# Side-chain changes in a minibinder against an Actinomycetota nitroreductase

The target was a nitroreductase from Actinomycetota, possibly a single domain of the protein. Its site combined a largely hydrophobic helical surface with neighboring loops and strands, bordered by basic residues. All structures and outcomes described here were computed, and none was tested experimentally.

Target sequence: MGSSKHPNATPETPMLIPGKVEDFLNKYFAPFANASAKKMPFFSVVKHVGRTSGKAYETPVSSFQKGNVLAIGLVHGKTNWAKNVLAAGEADVKLPKGKVVHITNPRIVPVRSNAPELPRQAQAMLKRSAVFAADIV

Starting binder, 92 residues: SDLDDIEAMVEAMEILLLIVEDDEKVDDENKERIKKVRKALKSKIKAGKKILDEAKKNGSVPEKTKKTYMMEAGATILAAEMLFGYFFSGLN

In the starting model, binder helix 1 lay against target L16, I17, P18 and V21, with salt bridges to target K20 and R128. Helix 3 covered target F24, L25, F29 and F43, and the C-terminal loop reached target S62, H76 and W81. Each variant was built on and compared with the working design, meaning the best design up to that point.

## 1. I19D/D22S

I19D/D22S made no appreciable difference to predicted binding. Binder I19 had rested against target L16 and R128, while binder D22 paired with that arginine. D19 took over the salt bridge and S22 made no stable contact, so the relocated charge may have offset the losses. The changes were not kept.

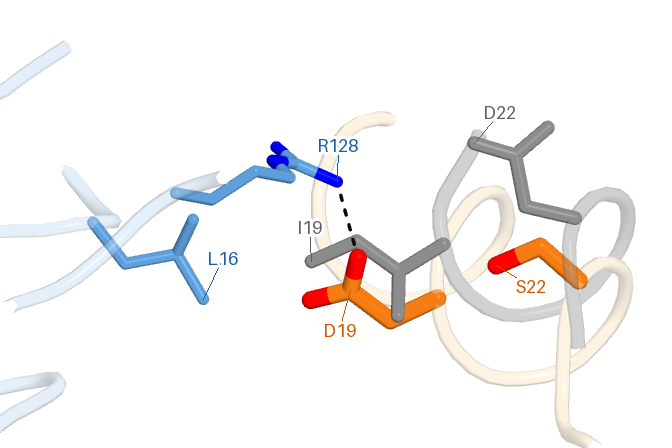
I19D/D22S near target L16 and R128, with old side chains in gray, new ones in orange and target residues in blue. Each close-up shows one of several predicted models, with close polar atoms joined by dashes; some don't hold up in repeat predictions, and the text doesn't count them.

## 2. A8Y/F88K

For this binder, A8Y/F88K greatly hindered modelled binding and was rejected. Binder Y8 touched target K20, as alanine had. Binder K88 exchanged the phenylalanine's packing against target L25, A30 and H76 for a hydrogen bond to N34. The binder shifted and lost its salt bridge to target K20. Removing a ring from a mostly nonpolar patch was a plausible cause, although neither change was tested alone.

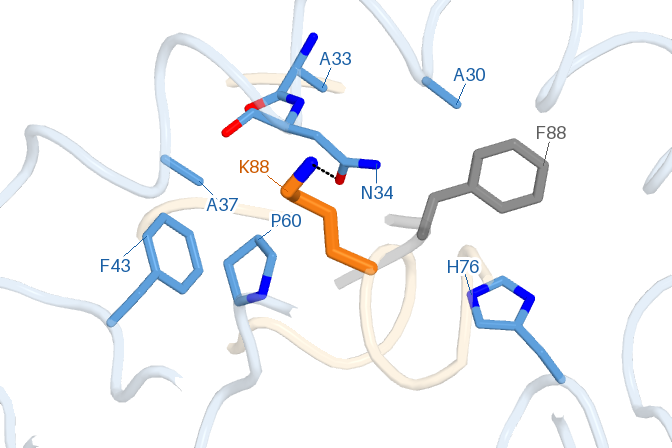
F88K with target A30, A33, N34 and H76.

## 3. G90R

G90R probably had no real effect on predicted affinity and was not retained. Binder G90 had hydrogen-bonded through its backbone to target T79, whereas arginine only grazed target N26. That bond therefore appeared dispensable.

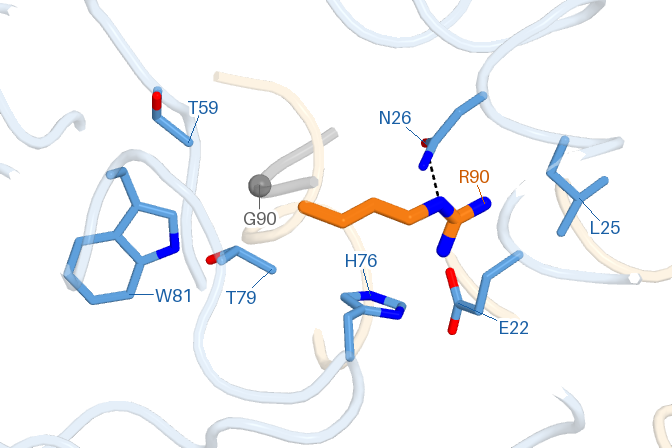
G90R with target N26, H76 and T79.

## 4. E11D/L91V

Put simply, E11D/L91V was predicted to make the binder hold less tightly. Binder residue 11 left target P18 for a salt bridge with R128. Binder L91 had contacted target E22, N26 and H76, but the shorter valine reached only H76. The binder also moved, separating its I19 from target L16 and R128. Lost packing may have outweighed the new contacts, and the pair was dropped.

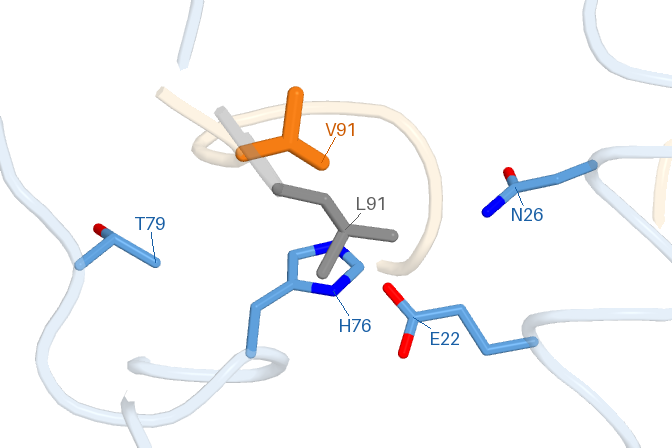
L91V with target E22, N26 and H76.

## 5. A12M

Carrying A12M, the binder was severely impaired in computed binding relative to the working design. Binder A12 had sat against target I17 and V21, while methionine met target L16 and I17 in a displaced pose. Helix 1 lost contacts with target K20 and F24, suggesting that methionine was accommodated at its neighbors' expense. Alanine was retained.

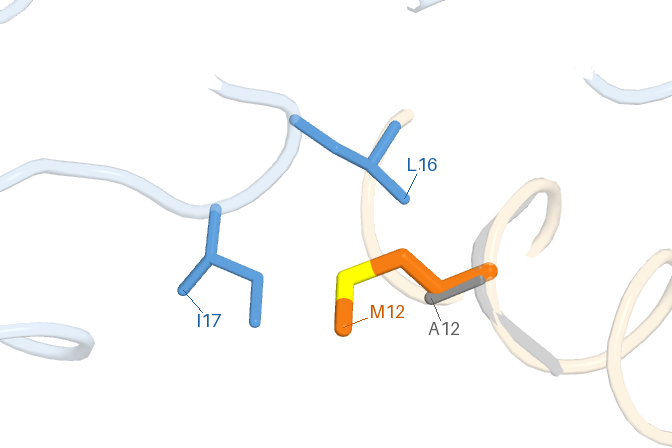
A12M with target L16 and I17, the old binder superimposed on the new pose.

## 6. L16R/E81I

L16R/E81I made predicted binding much weaker and was discarded. Binder L16 had touched target I17, and binder E81 had lain near the like-charged target E22. The variant could not be placed reliably, leaving no new contacts to interpret. Introducing a charge at a hydrophobic contact may have cost more than any relief of repulsion.

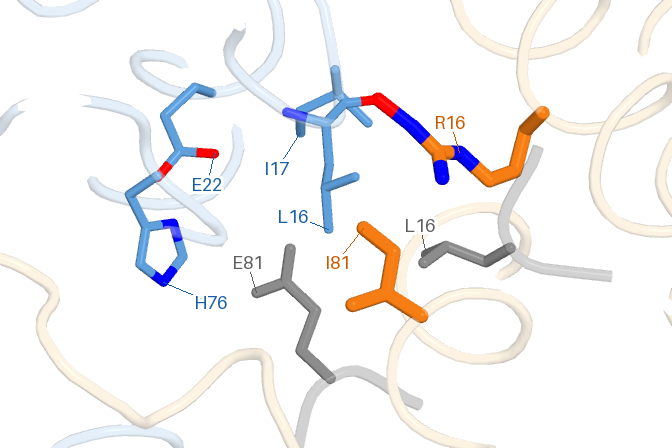
L16R/E81I with target L16, I17, E22 and H76.

## 7. Y86D

In this binder, Y86D helped modelled binding. Binder Y86 had only brushed target S62, V75, H76 and M125. Aspartate nestled against target L74 and W81, hydrogen-bonded to T79, W81 and the backbone of V75, and paired its own backbone with target G73. Binder M82 and F84 also gained backbone hydrogen bonds. A compact carboxylate probably suited this cluster of hydrogen-bond donors better than a bulky phenol. This variant became the working design.

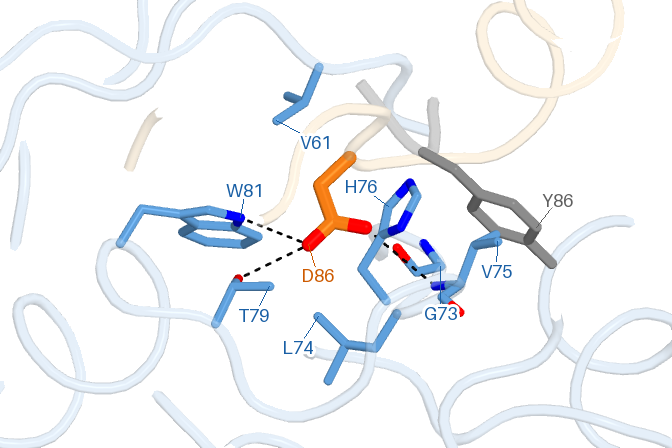
Y86D with target G73, V75, T79 and W81, the old binder superimposed on the new pose.

## 8. A12M/F88I

The likely result of A12M/F88I was a large loss in predicted affinity. Binder M12 again lacked alanine's contact with target V21, touching L16, I17 and V75, and the salt bridge to target K20 disappeared. Binder residue 88 moved from target A30, A33 and N34 to L25, N26 and A30. Because A12M had been harmful alone, the contribution of F88I was unclear. Neither was kept.

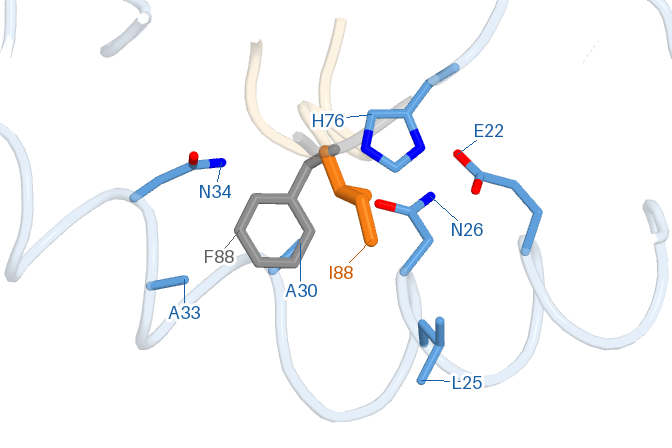
F88I with target L25, N26, A30, A33 and N34.

## 9. F87I

In short, F87I was predicted to leave the binder holding about as tightly as before. Binder F87 had spanned target A37, F43, P60 and V61. Isoleucine retained F43 and made a backbone hydrogen bond to target H76, which perhaps compensated for its smaller surface. Phenylalanine stayed.

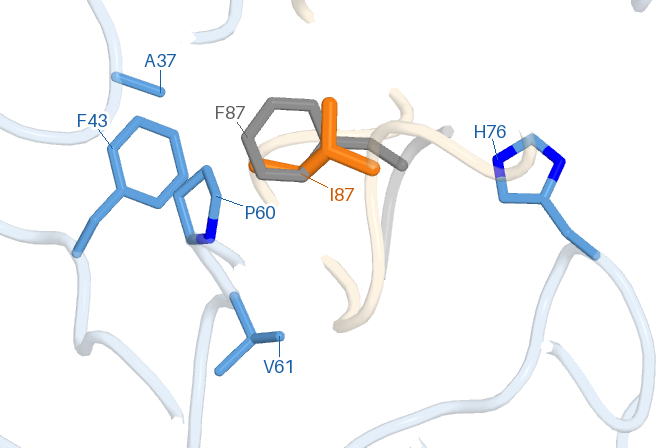
F87I with target A37, F43, P60, V61 and H76.

## 10. A12Y/D23L

With A12Y/D23L, the binder was improved in computed binding over the working design. Binder Y12 preserved alanine's contacts with target I17 and V21 and added L16 and P18, although binder A8, E11 and L16 lost contacts. Binder L23 settled against target Q121, which aspartate had scarcely reached.

Either change could have helped by covering more surface, and their effects were not separated. Unlike methionine, tyrosine kept hold of target V21, suggesting that shape mattered more than size at position 12. Both changes were carried forward with Y86D.

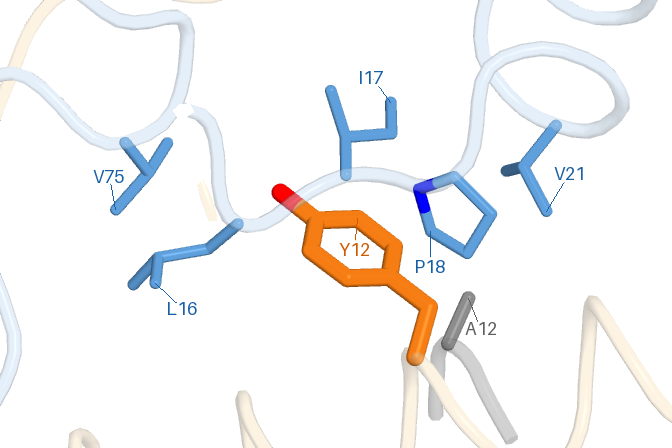
A12Y with target L16, I17, P18 and V21.

## 11. I19E

I19E left predicted binding essentially the same and was not adopted. Binder I19 had lain against target M125 and R128. Glutamate gave up M125 but added a salt bridge to R128, apparently an even exchange of packing for charge pairing.

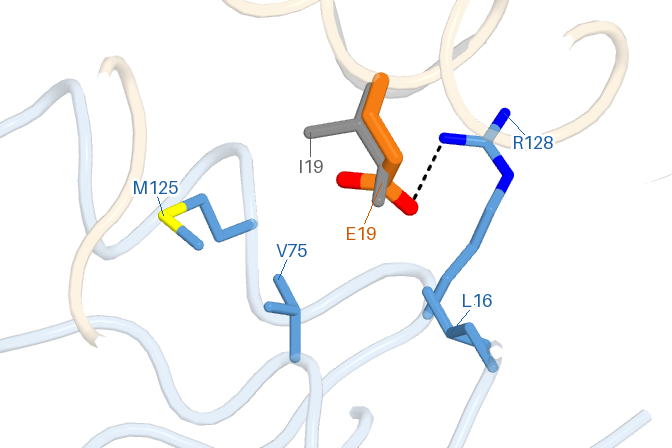
I19E with target M125 and R128.

## 12. L23I

For this binder, L23I was neutral in modelled binding. Isoleucine kept leucine's contact with target Q121 and added M125, while binder D27 gained a hydrogen bond to Q121. The two aliphatic side chains seemed interchangeable despite these additions, and leucine remained.

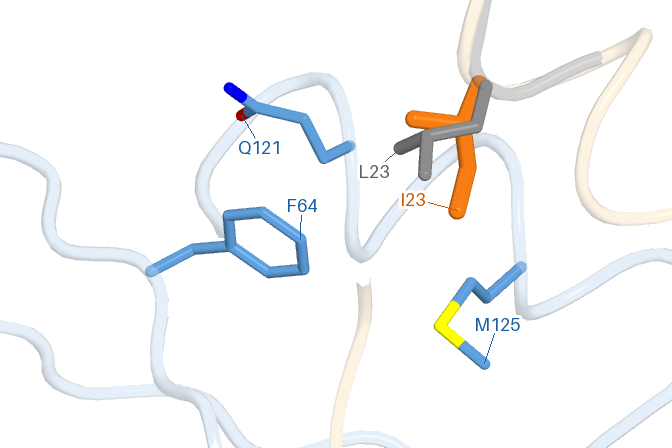
L23I with target F64, Q121 and M125.

## 13. S1W

S1W was best read as a probable loss in predicted affinity. Binder S1 had only skimmed target K20, whereas tryptophan lay against target F24 and Y28. At the other end of the chain, binder L91 lost target N34. These contacts did not clearly explain the decline, and the change was rejected.

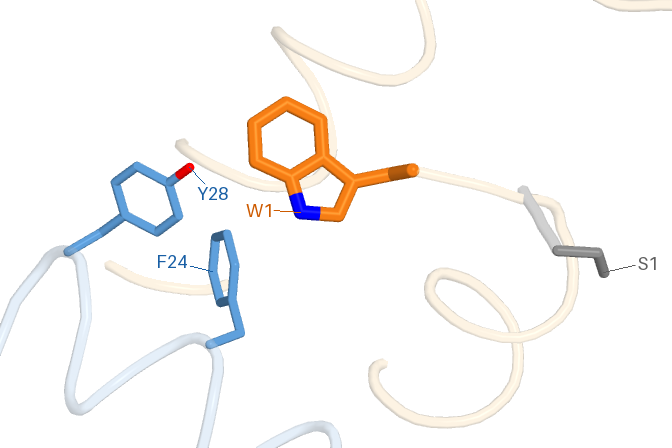
S1W with target F24 and Y28, the old binder superimposed on the new pose.

## 14. F84G

Simply stated, the F84G binder was expected to stick much as before. Glycine lost the ring's contacts with target F64, V75 and M125 but preserved the backbone hydrogen bond to target G73. The main chain may thus have mattered more than the side chain here. The change was not kept.

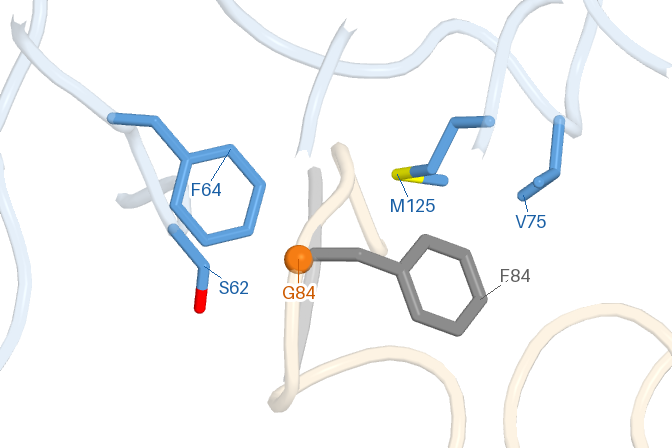
F84G with target F64, V75 and M125.

## 15. R33L

Carrying R33L, the binder was about level with the working design in computed binding. Binder R33, in helix 2, had made only glancing contact with target F42, and leucine had no consistent partner. The position appeared peripheral, and arginine was retained.

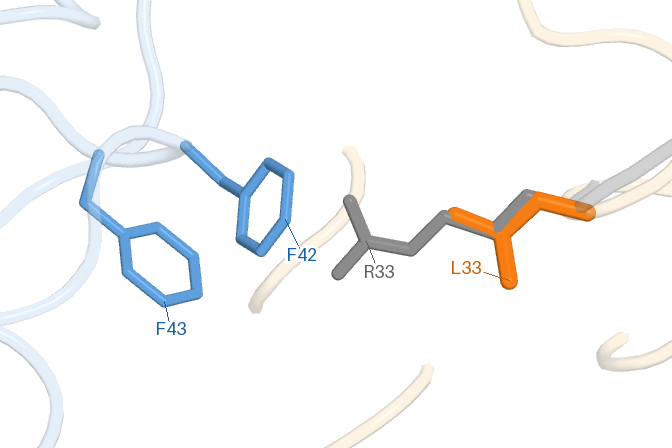
R33L with target F42 and F43.

## 16. D5Y

D5Y made little difference to predicted binding and was not adopted. Binder D5 had formed a salt bridge with target K20, whereas tyrosine leaned on target K20 and F24. Binder D4 also gained contact with K20, while binder I15 lost target L16. The new packing plausibly replaced the ion pair.

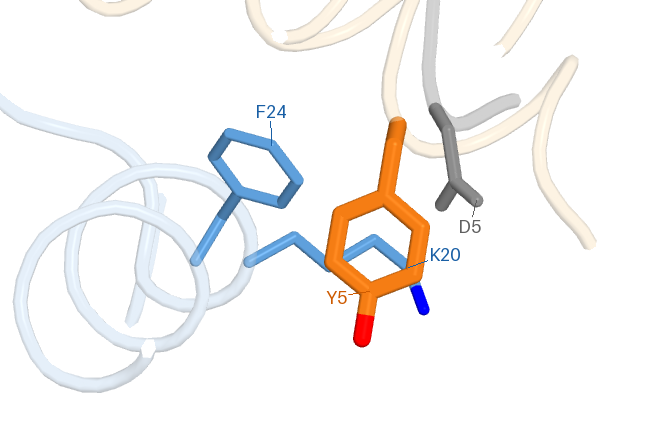
D5Y with target K20 and F24.

## Final design and the target's preferences

The best design was variant 10, which differed from the start by A12Y/D23L/Y86D. Its predicted binding was far better than the starting binder's, and its interface was modelled with confidence.

Final sequence: SDLDDIEAMVEYMEILLLIVEDLEKVDDENKERIKKVRKALKSKIKAGKKILDEAKKNGSVPEKTKKTYMMEAGATILAAEMLFGDFFSGLN

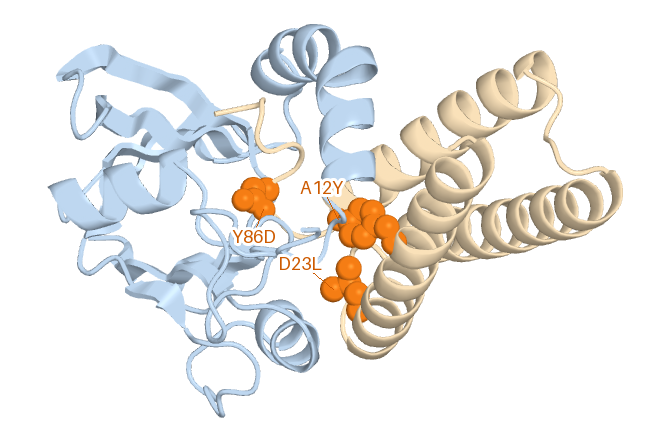
The final complex, with the target in pale blue, the binder in pale orange and the A12Y/D23L/Y86D side chains as orange spheres.

The predictions most clearly favored aspartate at binder position 86, where a short hydrogen-bond acceptor engaged target T79 and W81. They also favored, as a pair, tyrosine at 12 across target L16, I17, P18 and V21, and an aliphatic residue at 23 against target Q121. Binder M9, M70, M71, A75 and M82 supplied nonpolar cover for the target's aromatic residues, although they were never varied.

The models accepted either packing or charge pairing at binder positions 5 and 19, opposite target K20 and R128, and tolerated smaller residues at 84 and 87. They disfavored methionine at binder position 12 and tryptophan at 1. On the weaker evidence of paired changes, they favored keeping binder L16, F88 and L91, and avoiding positive charge at the hydrophobic contacts made by positions 16 and 88.